The target is a DUF6439 family protein from unclassified Synechococcus, and the binder is a nanobody.

Target sequence: MSTLQQWPEASRASAESLHRLLTIDNRNWHAQKSQPQRRGAEQLAAALVQLLDPSNPPNAPLSTQQRQDAIALLESALGWLRGELKDPGCPSHGH

Starting nanobody, numbered straight along the chain rather than by an antibody scheme: EVQLVESGGGLVQAGGSLRLSCVASGIDIIFQVMAWYRQPPGNERDWVATITPRRTNYADSVKGRFTVSRDNAKNTLYLQMNSLEPEDTATYYCWDITGGIWGQGTLVTVSS

Computed backbone of the complex, before any changes:
């Protein structure tokens, strides 16, 4: 049986902190203009959180769920970065 | 702060239809990567469908029978389930992949 390795200490905590900092919630959205690059960055940070989960050690394959979730996040992030997705801004501000 | 609440589960006969709702608060779901998962009794959670701001993808077992949609005005994710089969019996979960938040689940039972 191979010995499972661990992600570097604090890597998960750092990704989670970054993700929280980048999260756009209802309060942030209404107070801020459209931020498609930040939407992309949020998706990338969320993907890192999925990958760095302790249940997915760095020397083993991802779980089916986490692989699917991470891929979906990366595809969405790519759509934001390529300008293929639109953030219309807060509904109260119009377009 | 962020919550997802599923509803619409229940008992339905095989061949029937049911629409599940997932109401979100604290975030705007239009920008999230969202999914429906289900957990059959005594089994692991299975992927059902994923919706991004651009696309929807379905598991082969539900393709053509289930449809995911969003209603921005109600901040609600839907799962329309048609042609239900007994093997669709499960607790259905709304999953905000971007935010890392699961809903509490809603039970769907399909009787033969």
């Amino acid at each position: 049986m191979s010995t499972l390795q661990q992600w570097p200490e604090a890597s998960r905590a750092s990704a989670e902190s970054l993700h929280r900092l980048l999260t756009i919630d209802n309060r942030n959205w209404h107070a801020q203009k459209s931020q498609p690059q930040r939407r992309g960055a949020e998706q990338l940070a969320a993907a890192l959180v999925q990958l760095l989960d302790p249940s997915n050690p760095p020397n083993a394959p991802l779980s089916t769920q986490q692989r699917q979730d991470a891929i979906a996040l990366l595809e969405s992030a790519l759509g934001w970065l390529r300008g293929e997705l639109k953030d219309p801004g807060c509904p109260s501000h119009g377009h | 702060e962020v919550q997802l609440v599923e509803s619409g589960g229940g008992l339905v006969q095989a061949g029937g239809s049911l629409r599940l709702s997932c109401v979100a608060s604290g975030i705007d779901i239009i920008f999230q990567v969202m999914a429906w998962y289900r957990q059959p009794p005594g089994n692991e959670r299975d992927w059902v469908a994923t919706i991004t701001p651009r696309r929807t993808n379905y598991a082969d077992s539900v393709k053509g029978r289930f449809t995911v949609s969003r209603d921005n005005a109600k901040n609600t994710l839907y799962l329309q389930m048609n042609s239900l089969e007994p093997e669709d019996t499960a607790t259905y979960y709304c999953w905000d992949i971007t935010g890392g938040i699961w809903g509490q689940g809603t039970l769907v039972t399909v009787s033969s």

Every structure here is modelled, and every effect on binding is a computational estimate of how good the modelled interface looks, not a measurement.

### Design 1: R54K and I97E

The starting nanobody is the first reference. In its CDR2, Arg54 lies on the target's Glu84 and Leu85 and forms a salt bridge with Glu84. In CDR3, Ile97 packs against the target's Asp69 and Leu73. The swaps are R54K and I97E.

This design ranks far worse, so the reference is unchanged. The model no longer settles on a trustworthy placement, leaving no new contacts to compare. R54K keeps the positive charge, while I97E would put a negative charge near Asp69, so repulsion there is a plausible cause, though the pair doesn't isolate it.

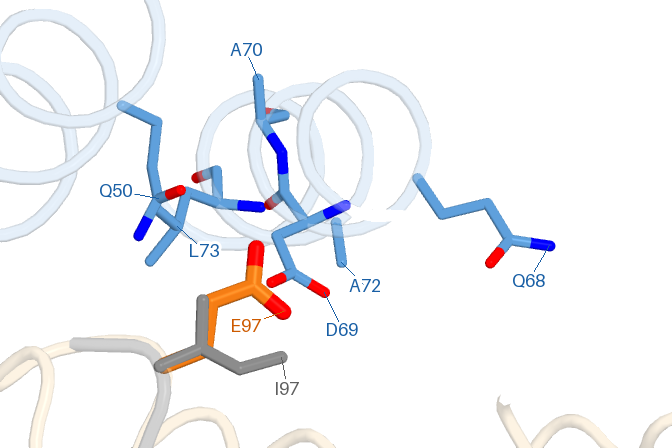
Close-up of I97E laid onto the earlier design's pose, with the old side chain in gray, the new one in orange and target residues including Gln50, Asp69 and Leu73 in blue. These views use one predicted model apiece and draw its polar contacts as dashes; the text follows the consensus of the predictions, so the two can differ.

### Design 2: F31Q and V33T

Both positions are in CDR1. Phe31 touches the target's Trp29, Arg39, Trp80, Asp87 and Pro88, and its backbone hydrogen-bonds to Gln43. Val33 packs on Ala72 and Leu73. The swaps are F31Q and V33T.

Predicted binding is greatly reduced, and the reference stays put. Again the model finds no placement it trusts. Both swaps replace a nonpolar side chain with a polar one, which probably weakens the packing, but we can't tell which matters more.

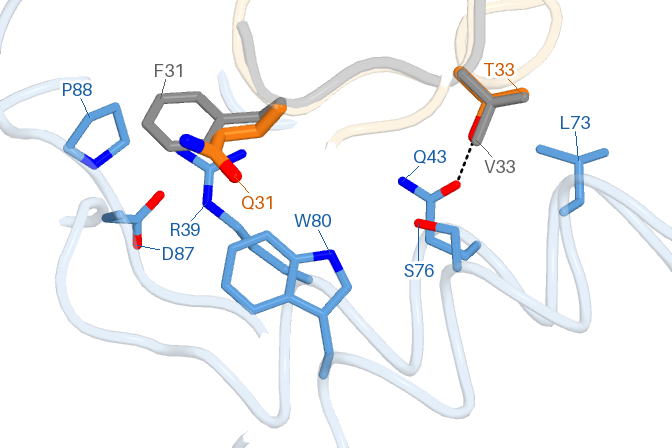
Close-up of F31Q and V33T with the target's Arg39, Gln43, Leu73, Trp80, Asp87 and Pro88.

### Design 3: R54L and R55K

Back to CDR2, where Arg54 has its salt bridge with the target's Glu84 and its contact with Leu85. Its neighbour Arg55 has no steady contact with the target. The swaps are R54L and R55K.

This one ranks better and becomes the reference, so Leu54 and Lys55 carry forward. Leu54 gives up the Glu84 salt bridge but still packs on Leu85, while Lys55 forms a salt bridge with Glu75. A likely reading is that a nonpolar side chain suits Leu85 and the charge pairing moves next door; the two effects aren't separated.

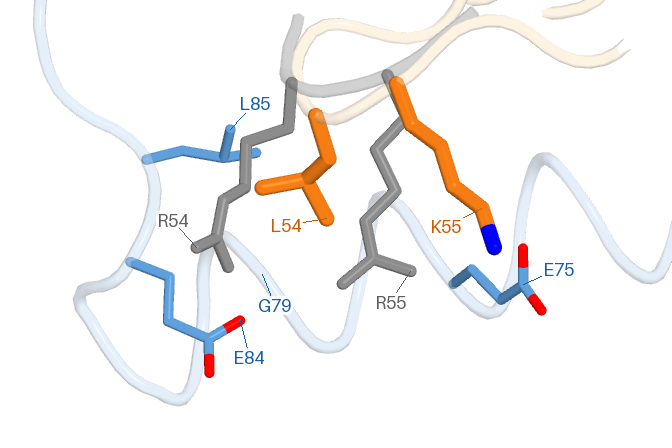
Close-up of R54L and R55K with the target's Glu75, Gly79, Glu84 and Leu85.

### Design 4: G99K and G100L

These are neighbours in CDR3. Gly99 only grazes the target's His19, and Gly100 has no steady contact at all. The swaps are G99K and G100L.

The pair is expected to enhance affinity, and both swaps join the reference. Lys99 now packs on Thr23, hydrogen-bonds to the backbone of Ile24 and forms a salt bridge with Glu42. Leu100 packs on His19 and Val49. Thr98 loses a hydrogen bond to Gln43. Real side chains where glycine offered almost nothing probably outweigh that loss.

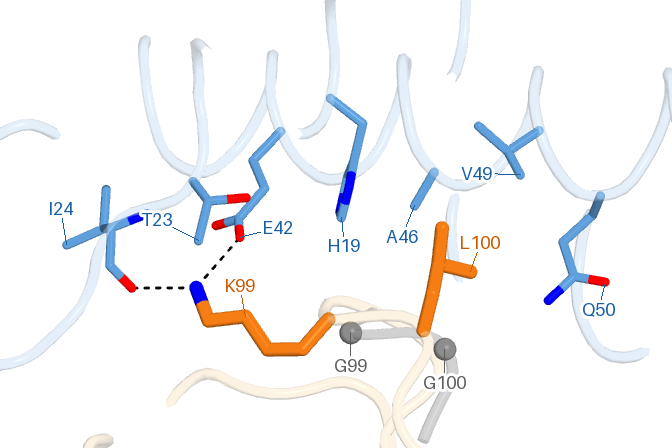
Close-up of G99K and G100L with the target's His19, Thr23, Ile24, Glu42, Ala46, Val49 and Gln50.

### Design 5: P53S and T98M

Pro53 in CDR2 packs on the target's Leu85. Thr98 in CDR3 hydrogen-bonds to His19 through its backbone and packs on Glu42 and Gln43. The swaps are P53S and T98M.

The design ranks worse than the reference, which is kept. Ser53 hardly reaches Leu85. Met98 adds contact with Ala46, but the backbone bond to His19 is gone, and so is Phe31's backbone bond to Gln43. The smaller, polar Ser53 and the bulkier Met98 may both contribute.

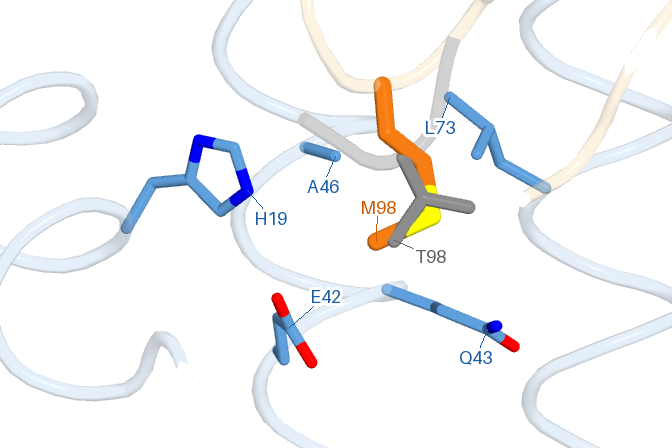
Close-up of T98M with the target's His19, Glu42, Gln43, Ala46 and Leu73.

### Design 6: L100R

One swap this time, L100R in CDR3. Leu100 packs on the target's His19 and Val49.

Predicted binding is essentially unchanged, and the reference keeps Leu100. Arg100 still packs on His19 and Val49 and adds a hydrogen bond to Gln50, but it also sits near the target's Arg12. The new bond and the like-charge repulsion may roughly cancel.

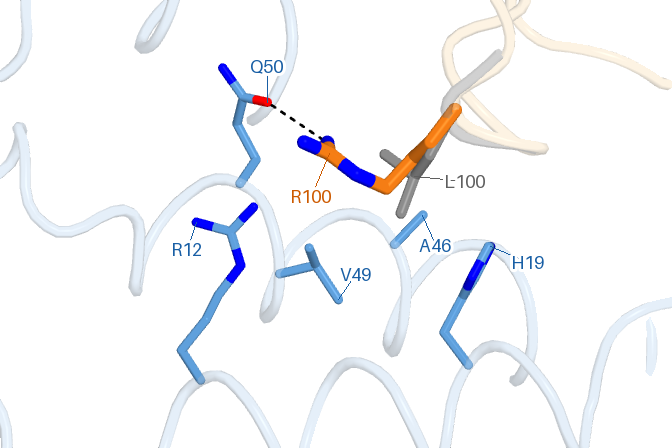
Close-up of L100R with the target's Arg12, His19, Ala46, Val49 and Gln50.

### Design 7: K55R and L100T

Lys55 in CDR2 holds its salt bridge with the target's Glu75, and Leu100 in CDR3 packs on His19 and Val49. The swaps are K55R and L100T.

This ranks far worse, and neither swap is kept. Arg55 preserves the salt bridge to Glu75. Thr100 just brushes His19 and loses Val49, while Trp95 loses its hydrogen bond to Asp69. The shorter side chain at 100 is the likelier problem, although the swaps were made together.

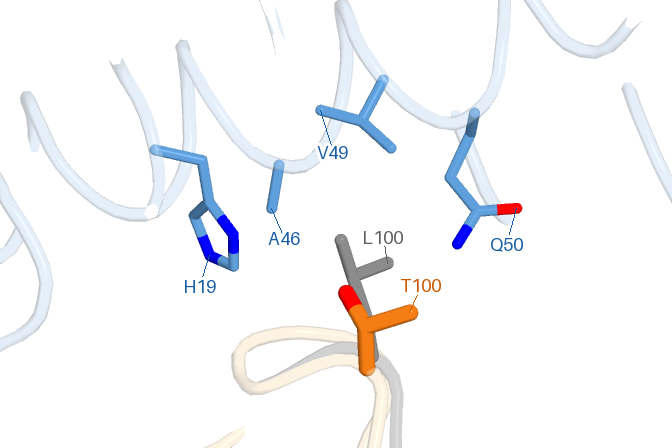
Close-up of L100T with the target's His19, Ala46, Val49 and Gln50.

### Design 8: I27V and K99P

Ile27 in CDR1 makes only marginal contact with the target's Asn26. Lys99 in CDR3 packs on Thr23, hydrogen-bonds to the backbone of Ile24 and pairs with Glu42. The swaps are I27V and K99P.

Affinity is expected to fall sharply, and the reference stays. Val27 behaves much like Ile27. Pro99 is left with a marginal contact to His19, and proline has no charge to pair with Glu42, which probably accounts for much of the drop.

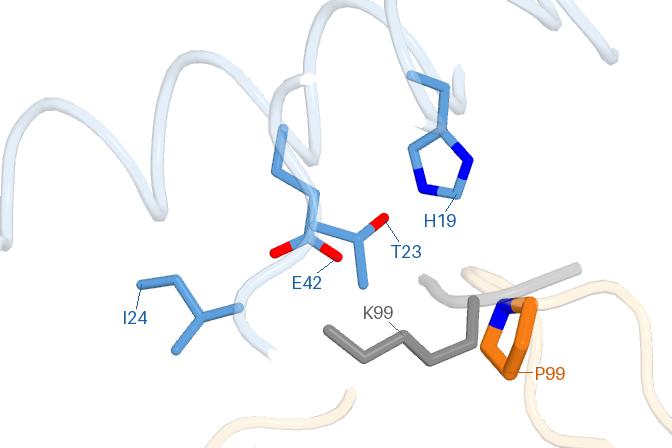
Close-up of K99P with the target's His19, Thr23, Ile24 and Glu42.

### Design 9: I97K and L100M

Both are in CDR3. Ile97 packs on the target's Asp69 and Leu73, and Leu100 on His19 and Val49. The swaps are I97K and L100M.

The result ranks worse, so the reference is retained. On paper the contacts look rich: Lys97 gains a salt bridge with Asp69, and Met100 adds Ala46. But Trp95 loses its hydrogen bond to Asp69. Perhaps a charged side chain is a poor trade for a nonpolar one beside Leu73, though L100M is tangled up in the result.

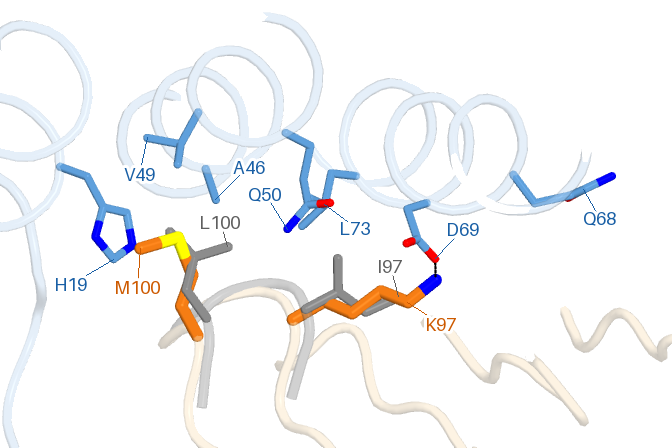
Close-up of I97K and L100M with target residues including His19, Ala46, Val49, Asp69 and Leu73.

### Design 10: F31K and K99M

In the reference, Phe31 in CDR1 packs on the target's Arg39, Trp80, Asp87 and Pro88, with a backbone hydrogen bond to Gln43. Lys99 in CDR3 has its contacts with Thr23, Ile24 and Glu42. The swaps are F31K and K99M.

Predicted binding is reduced, and both swaps are dropped. Lys31 keeps the backbone bond, Trp80 and Pro88. Met99 keeps only Thr23. Losing the charge that paired with Glu42 is a reasonable suspect, but F31K may share the blame.

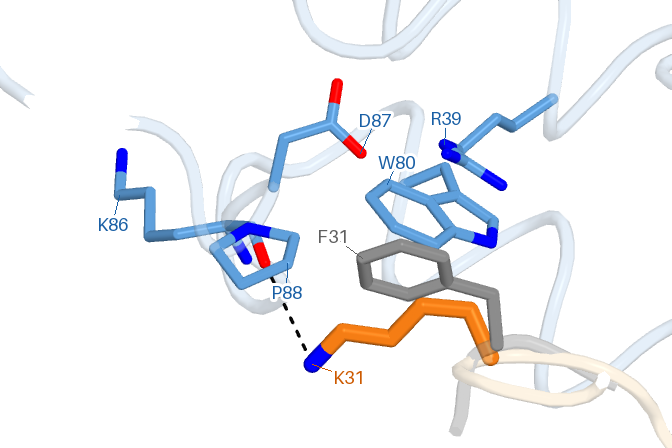
Close-up of F31K with the target's Arg39, Trp80, Lys86, Asp87 and Pro88.

### Design 11: I97V

A single, conservative swap in CDR3: I97V. Ile97 packs on the target's Asp69 and Leu73.

It ranks better, and Val97 enters the reference. Val97 touches the same two residues, and Thr98 next to it regains a hydrogen bond to Gln43. The slightly smaller side chain may let the loop settle better, but the contacts offer only a partial explanation.

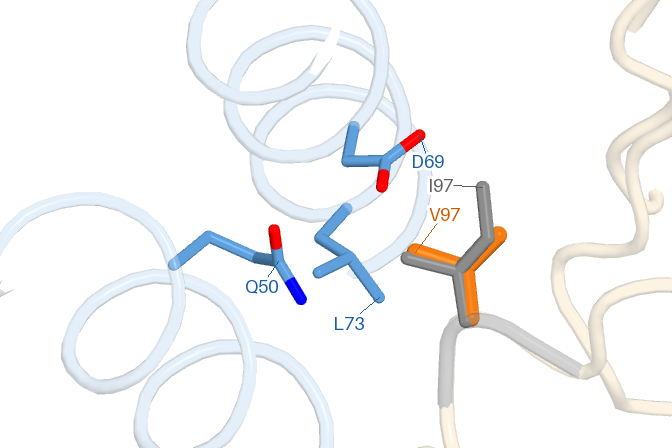
Close-up of I97V with the target's Gln50, Asp69 and Leu73.

### Design 12: I30E and N57T

Ile30 in CDR1 and Asn57 in CDR2 both lack steady contact with the target. The swaps are I30E and N57T.

The ranking is about level with the reference, which is left alone. Neither new residue reaches the target, though Phe31 loses its contact with Trp29. Positions this far from the partner probably have little direct say in binding.

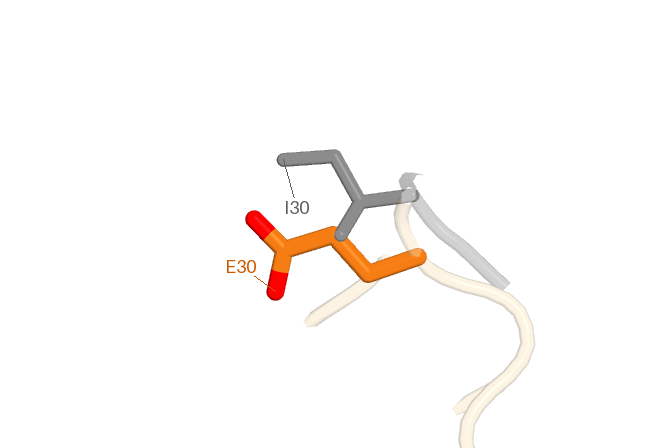
Close-up of I30E, with no target residue close enough to be drawn.

### Design 13: L54R and L100F

Leu54 in CDR2 packs on the target's Leu85, and Leu100 in CDR3 on His19, Ala46 and Val49. The swaps are L54R and L100F.

The design ranks far worse and is set aside. Arg54 regains the salt bridge with Glu84, and Phe100 adds Gln50 to its contacts. Meanwhile Thr98 loses Gln43 and Phe31 loses Trp29. The bulky ring at 100 may disturb its neighbours, but L54R can't be ruled out.

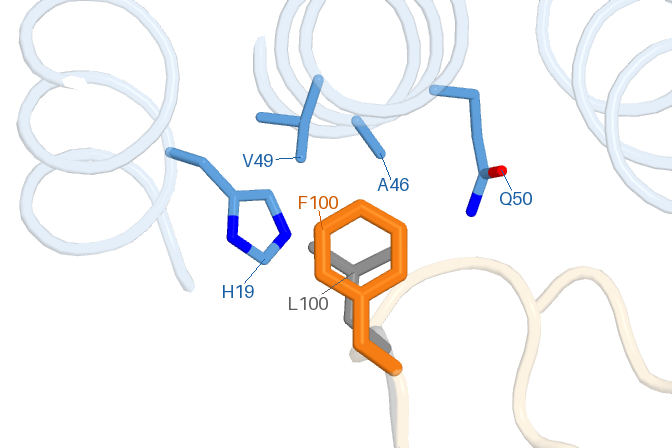
Close-up of L100F with the target's His19, Ala46, Val49 and Gln50.

### Design 14: F31A

Only CDR1 changes here, by F31A. Phe31 packs on the target's Trp29, Arg39, Trp80, Asp87 and Pro88, and its backbone bonds to Gln43.

Predicted binding is unchanged, and the reference keeps Phe31. Ala31 retains Arg39, Trp80 and the backbone bond, while Ile30 picks up Pro88. Those surviving contacts may make up for the missing ring.

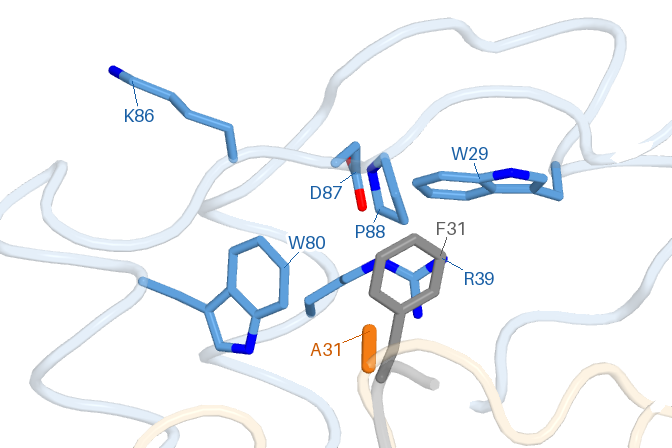
Close-up of F31A with the target's Trp29, Arg39, Trp80, Lys86, Asp87 and Pro88.

### Design 15: G26N and T98V

Gly26 in CDR1 has a marginal contact with the target's Asn26. Thr98 in CDR3 packs on Glu42 and Gln43, hydrogen-bonds to Gln43, and has a backbone bond to His19. The swaps are G26N and T98V.

This pair is expected to enhance affinity, and both become part of the reference. The binder's Asn26 packs on the target's Asn26. Val98 keeps the backbone bond and adds Leu73. Ile27 and Asp28 move onto Trp29, while Phe31 loses several contacts. A nonpolar side chain near Leu73 probably helps, but G26N may matter as much.

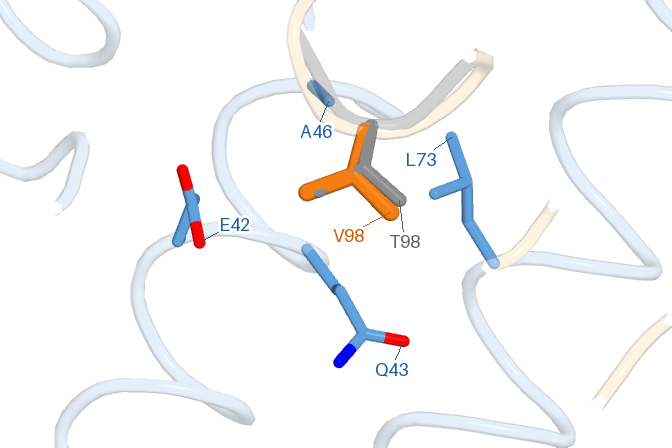
Close-up of T98V with the target's Glu42, Gln43, Ala46 and Leu73.

### Design 16: V97S

One swap in CDR3, V97S. Val97 packs on the target's Asp69 and Leu73.

It ranks far worse, and the reference keeps Val97. Ser97 gains a backbone hydrogen bond to Gln50 and still touches Leu73, but loses Asp69. In CDR1, Ile27 and Asp28 lose contacts with Trp29. With nothing else swapped, the loss of a nonpolar side chain at 97 is the likely root.

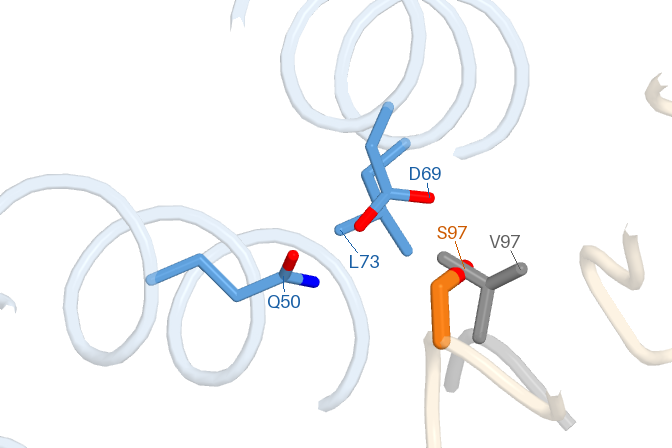
Close-up of V97S with the target's Gln50, Asp69 and Leu73.

### The overall best

The best design is the one from design 15. It carries G26N, R54L, R55K, I97V, T98V, G99K and G100L, and it ranks far better than the starting nanobody.

Final sequence: EVQLVESGGGLVQAGGSLRLSCVASNIDIIFQVMAWYRQPPGNERDWVATITPLKTNYADSVKGRFTVSRDNAKNTLYLQMNSLEPEDTATYYCWDVVKLIWGQGTLVTVSS

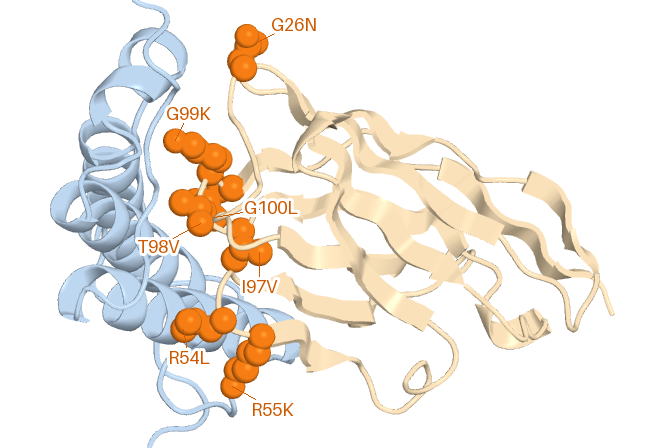
The whole final complex, with the target in pale blue, the binder in pale orange and the side chains that differ from the start as orange spheres.

### What this target wants from a binder

CDR3 carries much of the modelled interface. At 97, the predictions favor a compact nonpolar residue beside the target's Asp69 and Leu73: Val ranks above Ile, Ser alone ranks far worse, and the designs with Glu or Lys also fall. At 98, Val does well and Met poorly, each alongside another swap. At 99, Lys suits Glu42, and the designs that replace it with Pro or Met both rank lower. At 100, use a side chain long enough to reach His19 and Val49. Leu works and Arg matches it, while Thr, Met and Phe appear only in weaker paired designs.

In CDR2, the favored combination is Leu54 against Leu85 with Lys55 paired to Glu75. Keeping Pro53 on Leu85 looks sensible, though it was only tested with T98M.

CDR1 is less settled. Asn26 arrives in a better design, but not alone. Phe31 can become Ala without a predicted cost, so its ring isn't essential, while Gln and Lys there appear only in weaker pairs.

Avoid negative charge near Asp69, and don't assume an added salt bridge or hydrogen bond will pay for lost nonpolar packing. Trp95 and Tyr37 both hydrogen-bond to Asp69 in the final model. Neither was swapped, so leaving them alone is the cautious choice.